The target is a DC-UbP/UBTD2 N-terminal domain-containing protein from Mesangiospermae.

Target sequence: MGCIGSSQARNEGGAKRKKIMKPKPWAHTEPITRAQLTNMREEFWDTSPHYGGQREIWEALRAAAEADLKLAQTIVDSAGVIVQNRDLTLCWDERGARYELPRYVLSEPTNLIREEGQ

Starting nanobody, numbered sequentially rather than by an antibody scheme: QVQLQESGGGLVQPGGSLRLSCAASGFSFSKNDTYWVRQAPEKGLEWVSTISGDDGKTYYKESVKGRFTVSRDNAKNTLYLQMNSLKPEDAAQYYCATLIDINPDEYISYRGQGTQVTVSS

All structures and effects on binding here are computed, not measured, and reflect how a structure prediction model judges the interface.

What does p.Asp105Asn do in the binder's CDR3? Predicted binding is about the same, so the starting design remains the current lead. Asparagine trades a salt bridge with target Arg86 for a hydrogen bond and keeps the backbone hydrogen bond to target Lys19, although binder Asn103 loses its own bond to that lysine. The charge at 105 appears dispensable.

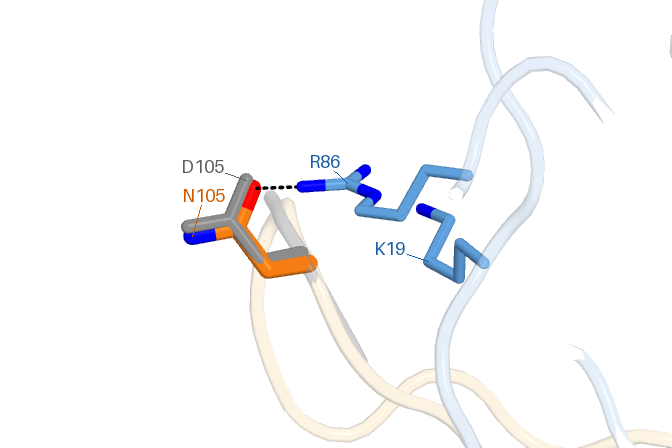
The p.Asp105Asn swap, with the old side chain in gray, the new one in orange, and target Lys19 and Arg86 in blue. These views use one predicted model apiece and draw its polar contacts as dashes; a bond that most other predictions lack is treated as absent in the text.

How does the neighboring swap p.Glu106Gln fare? It scores level with the current lead and is not kept. Glutamate lies against target Lys16 and pairs with its charge, whereas glutamine only grazes target Lys16, Arg17 and Lys19. That salt bridge seems to contribute little.

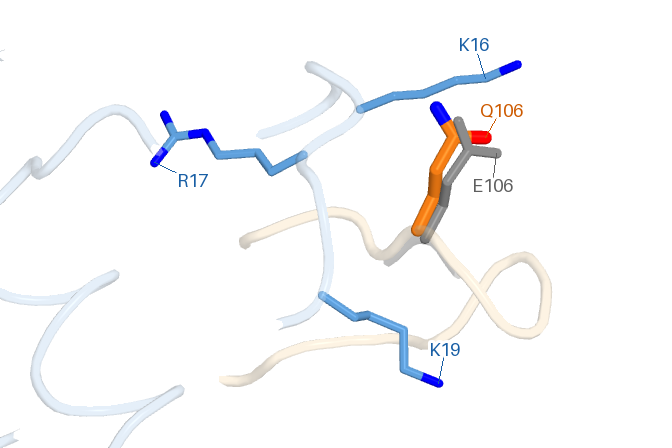
The p.Glu106Gln swap beside target Lys16, Arg17 and Lys19.

What happens with p.Ser109Glu, further along CDR3? Predicted binding is weaker, and serine stays. The backbone bond to target Ala15 survives, but a hydrogen bond to target Asp77 gives way to a salt bridge with target Arg17. Binder Arg111 now sits near that same positive arginine, and binder Tyr35 and Asp101 lose contacts. A small hydroxyl probably suits the acidic Asp77 better than a longer, negative side chain does.

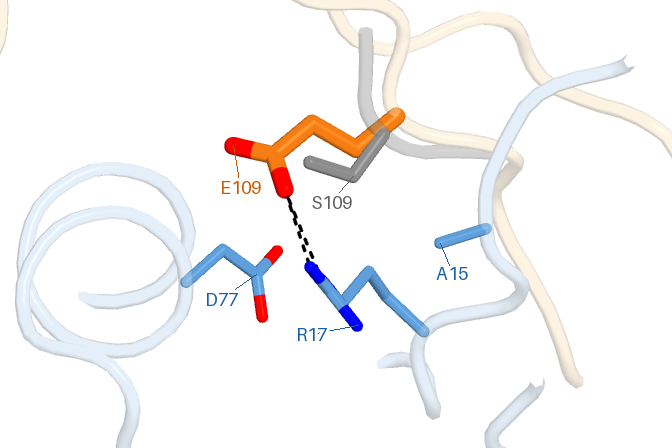
The p.Ser109Glu swap with target Ala15, Arg17 and Asp77.

What does a large aromatic ring do in CDR3, as in p.Glu106Trp? The design scores about the same and is set aside. Tryptophan gives up the salt bridge and lies along target Lys16, Arg17 and Lys18, while binder Tyr35 and Asp101 lose some contacts. The broader packing brings no net predicted gain.

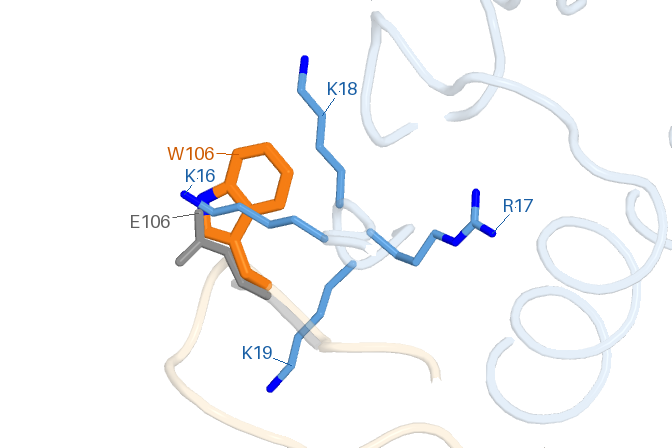
The p.Glu106Trp swap alongside target Lys16, Arg17, Lys18 and Lys19.

How does p.Tyr35Thr in CDR1 compare? Predicted binding is stronger, and this design becomes the current lead. Tyrosine touches Thr74 and Ser78 on a target helix and hydrogen-bonds to its Asp77; threonine keeps only the Thr74 contact. Elsewhere, binder Lys43 gains a salt bridge with target Glu56. The smaller residue may fit more comfortably against the helix, though the contacts alone do not settle the reason.

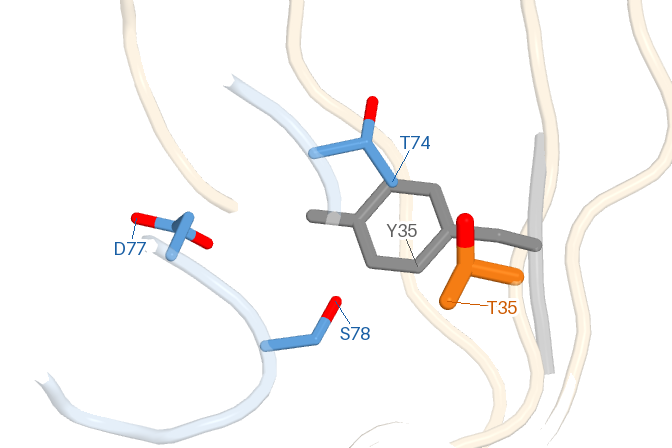
The p.Tyr35Thr swap with target Thr74, Asp77 and Ser78.

What follows from p.Asp54Leu in CDR2? Predicted binding is essentially unchanged, so aspartate is retained. Its salt bridge with target Lys70 disappears, and leucine finds no lasting partner. Binder Asp33 also pairs with that lysine, which may make a second acid unnecessary.

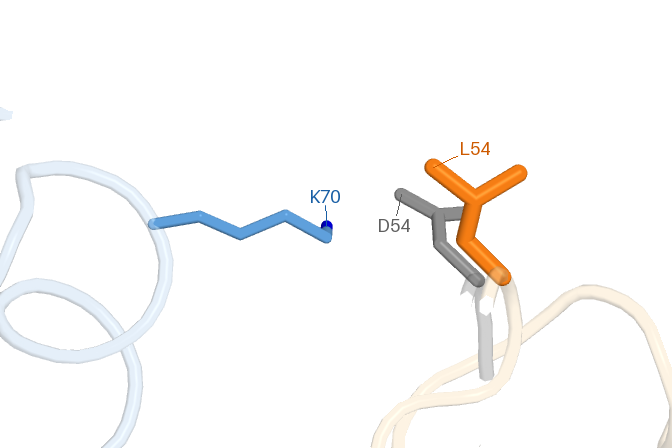
The p.Asp54Leu swap and target Lys70.

And p.Ser52Phe, in the same loop? It scores above the current lead and is carried forward together with Thr35. Serine has no consistent contact with the target, whereas phenylalanine rests against the target's helical Lys70 and Leu71. Covering the leucine and the hydrocarbon part of the lysine with a nonpolar ring plausibly explains the gain, which comes even though binder Lys43 loses its salt bridge with target Glu56.

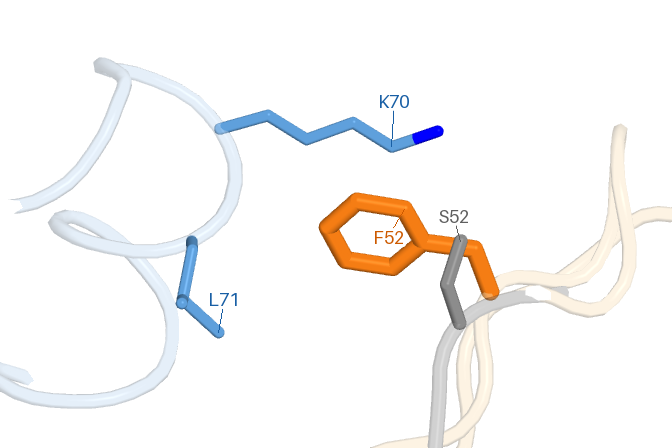
The p.Ser52Phe swap beside target Lys70 and Leu71.

How does p.Ser109Glu behave with binder Thr35 and Phe52 in place? It scores below the current lead and is dropped. As before, glutamate exchanges the hydrogen bond to target Asp77 for a salt bridge with target Arg17, and binder Arg111 ends up near that like charge. Binder Leu99, Asp101 and Ile102 also lose packing contacts. The same result in both backgrounds suggests that glutamate disturbs how CDR3 sits.

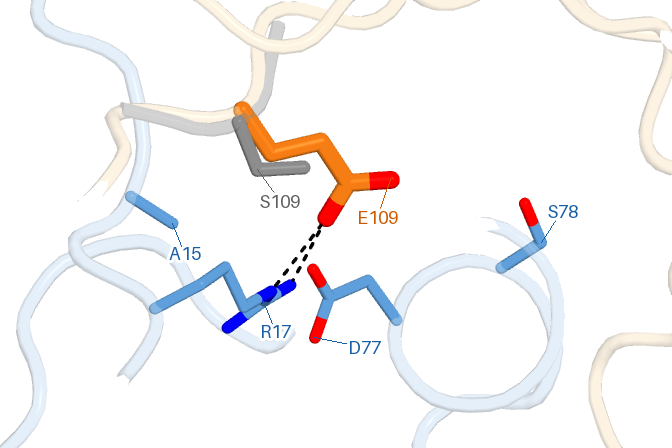
The p.Ser109Glu swap with target Ala15, Arg17, Asp77 and Ser78.

What is the effect of p.Ile108Tyr in CDR3? Predicted binding holds steady, and the swap is not adopted. Isoleucine touches target Gly14, while tyrosine extends over target Ala15 and Lys16 as well. Reaching more of this strand seems to offer little by itself.

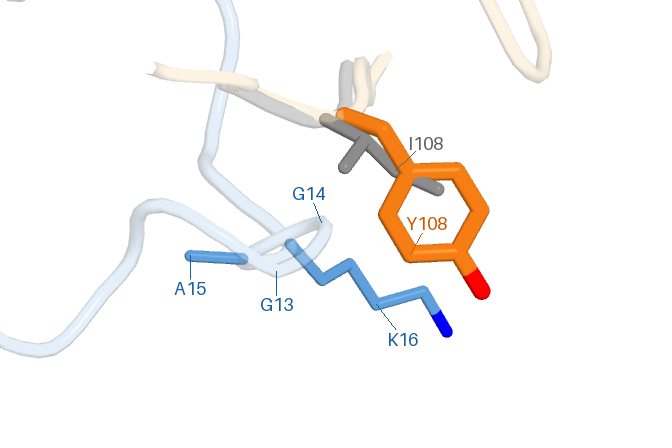
The p.Ile108Tyr swap alongside target Gly13, Gly14, Ala15 and Lys16.

Where does p.Asp101Pro, also in CDR3, leave the design? Predicted binding is weaker, so the current lead stands. Aspartate lies against target Lys19 and forms a salt bridge with it; proline makes no stable contact. Binder Asn103 also loses its bond to that lysine, and binder Ile102 and Glu106 stop packing against target Lys16. Proline restricts the backbone and lacks an amide hydrogen, so a changed loop shape may matter alongside the lost charge.

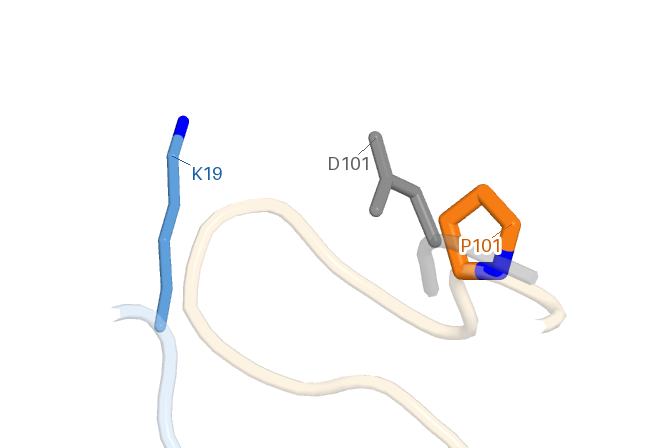
The p.Asp101Pro swap and target Lys19.

What comes of placing a positive charge in CDR2 with p.Tyr59Arg? The design scores on a par with the current lead, which stays. Arginine preserves tyrosine's contact with target Leu71 and adds a salt bridge to target Asp68. Meanwhile, binder Lys61 loses its salt bridge with target Glu59, and binder Leu99 loses contact with target Gln73. These changes may cancel out.

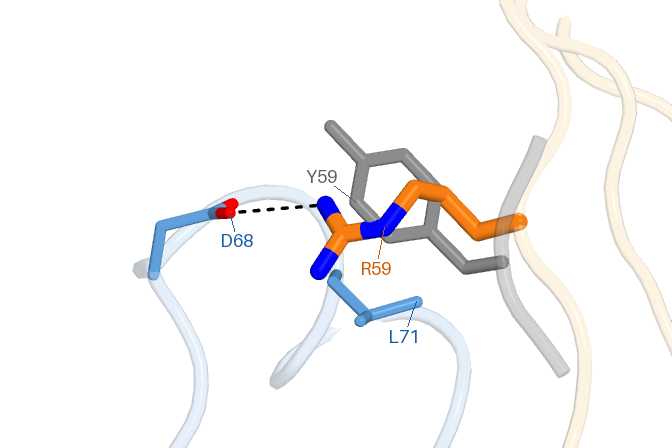
The p.Tyr59Arg swap with target Asp68 and Leu71.

How does a nonpolar side chain fare in CDR3 with p.Asp105Met? There is no appreciable change in predicted binding, and aspartate stays. Methionine keeps the backbone bond to target Lys19 and rests against target Arg86 without a salt bridge. Binder Trp47 loses contact with target Leu71, and binder Glu106 its charge pairing with target Lys16. As with asparagine, the backbone bond and packing appear sufficient here.

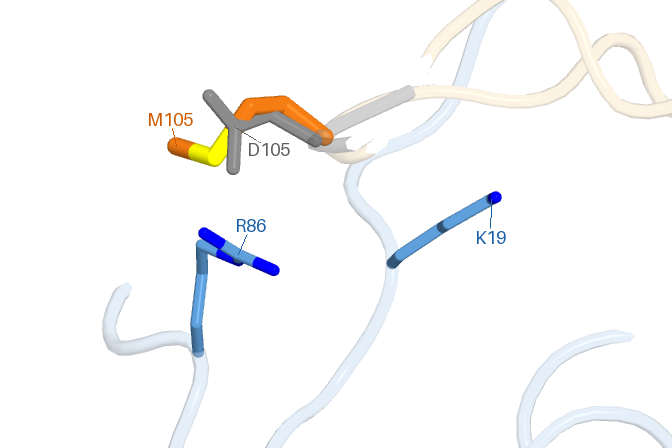
The p.Asp105Met swap beside target Lys19 and Arg86.

What does shortening a CDR3 acid with p.Glu106Asp do? It scores about even with the current lead and is not kept. Aspartate still touches target Lys16, but the salt bridge moves to target Lys18. With glutamine and tryptophan also tolerated, position 106 seems undemanding about size and charge.

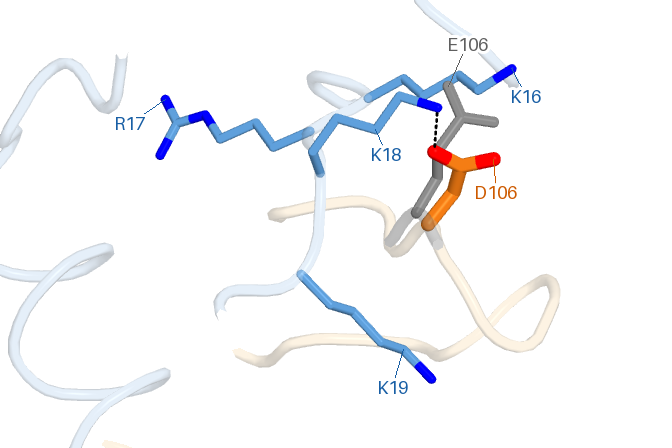
The p.Glu106Asp swap with target Lys16, Arg17, Lys18 and Lys19.

What about the next CDR3 position, with p.Tyr107Gln? This design scores below the current lead, so tyrosine remains. Its ring lies against target Arg17, Lys18 and Lys19 and reaches the target's helical Gln73 and Asp77, hydrogen-bonding to both. Glutamine retains only the backbone bond to Arg17 and packing against Lys19. Other contacts shift too, with binder Trp47, Leu99 and Glu106 losing packing. Tyrosine probably matters because it spans the target's strand and helix.

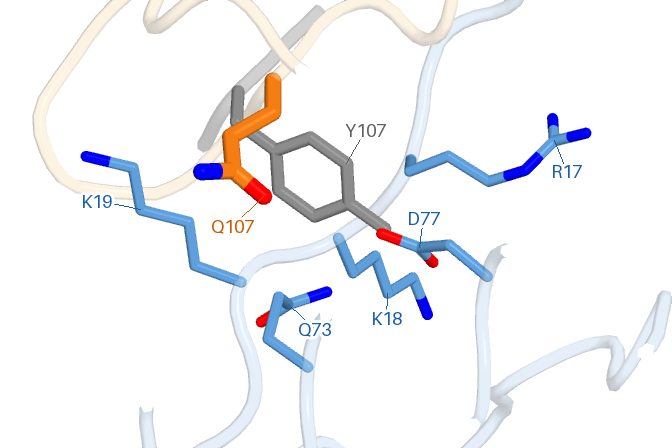
The p.Tyr107Gln swap among target Arg17, Lys18, Lys19, Gln73 and Asp77.

Does side-chain branching matter in p.Ile108Leu? Predicted binding is much the same, and isoleucine stays in CDR3. Leucine keeps the contact with target Gly14 and adds one with target Lys16. As with tyrosine here, the extra reach has no evident benefit.

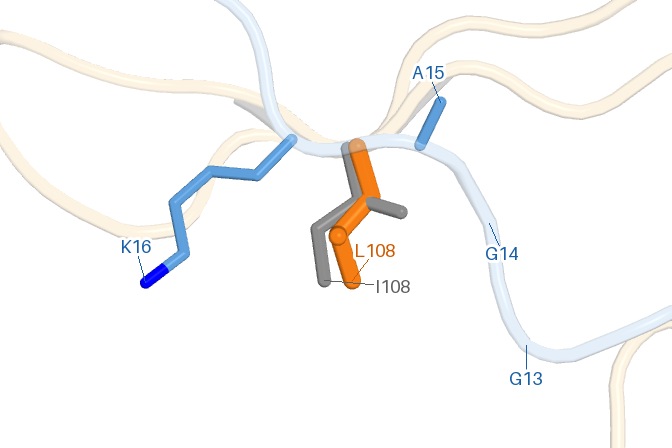
The p.Ile108Leu swap alongside target Gly13, Gly14, Ala15 and Lys16.

How does a small amide compare with a ring in CDR2, as in p.Tyr59Asn? The two score alike, and the current lead is unchanged. Asparagine still touches target Leu71, as tyrosine and arginine do, so this contact does not seem to require an aromatic residue.

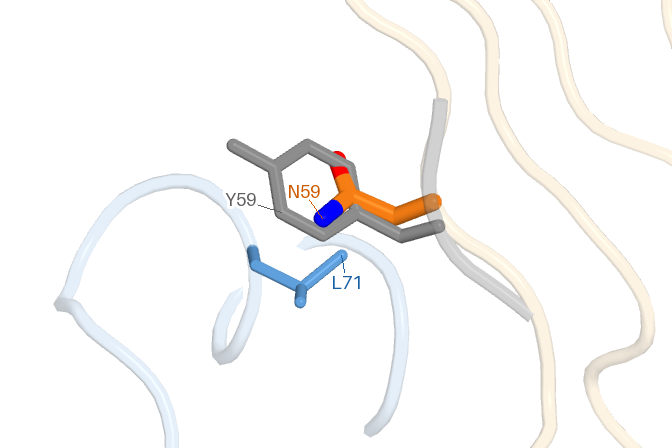
The p.Tyr59Asn swap and target Leu71.

The best design overall is p.Tyr35Thr + p.Ser52Phe. It scores far above the starting nanobody, and its interface is predicted with confidence.

Final sequence: QVQLQESGGGLVQPGGSLRLSCAASGFSFSKNDTTWVRQAPEKGLEWVSTIFGDDGKTYYKESVKGRFTVSRDNAKNTLYLQMNSLKPEDAAQYYCATLIDINPDEYISYRGQGTQVTVSS

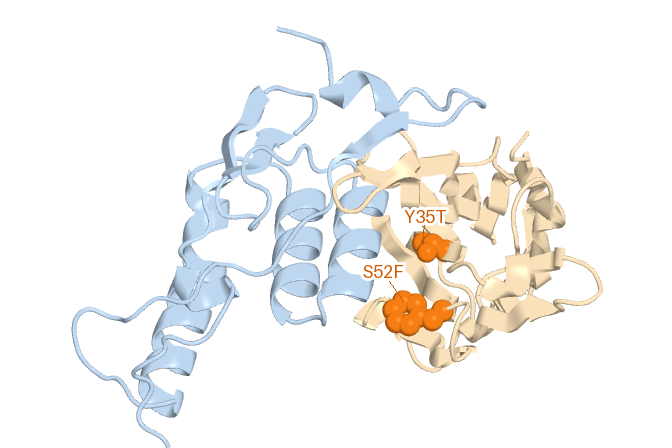
The whole final complex, with the target in pale blue, the binder in pale orange, and binder Thr35 and Phe52 as orange spheres.

The predictions favor a binder that engages both the target's helical surface from Lys70 to Ala79 and its strand around Arg17. Against the helix, they prefer compact threonine to tyrosine at binder position 35, and a nonpolar ring at 52 to cover target Lys70 and Leu71. The binder's framework residues Val37, Leu45 and Trp47 also line this surface, although no swap tests them.

In CDR3, the predictions favor tyrosine at 107 to span strand and helix, a small hydroxyl at 109 to bond with target Asp77, and aspartate at 101 to pair with target Lys19. Each preference rests on comparison with just one alternative. Backbone hydrogen bonds from binder positions 105, 107 and 109 align the loop with target Lys19, Arg17 and Ala15.

Binder positions 54, 59, 105, 106 and 108 accept the replacements tried without a predicted gain or loss. The swaps to avoid are glutamate at 109, proline at 101 and glutamine at 107. An added salt bridge is no guarantee of stronger predicted binding on this target, where the favored designs combine well-fitted packing on the helix with an undisturbed CDR3 along the strand.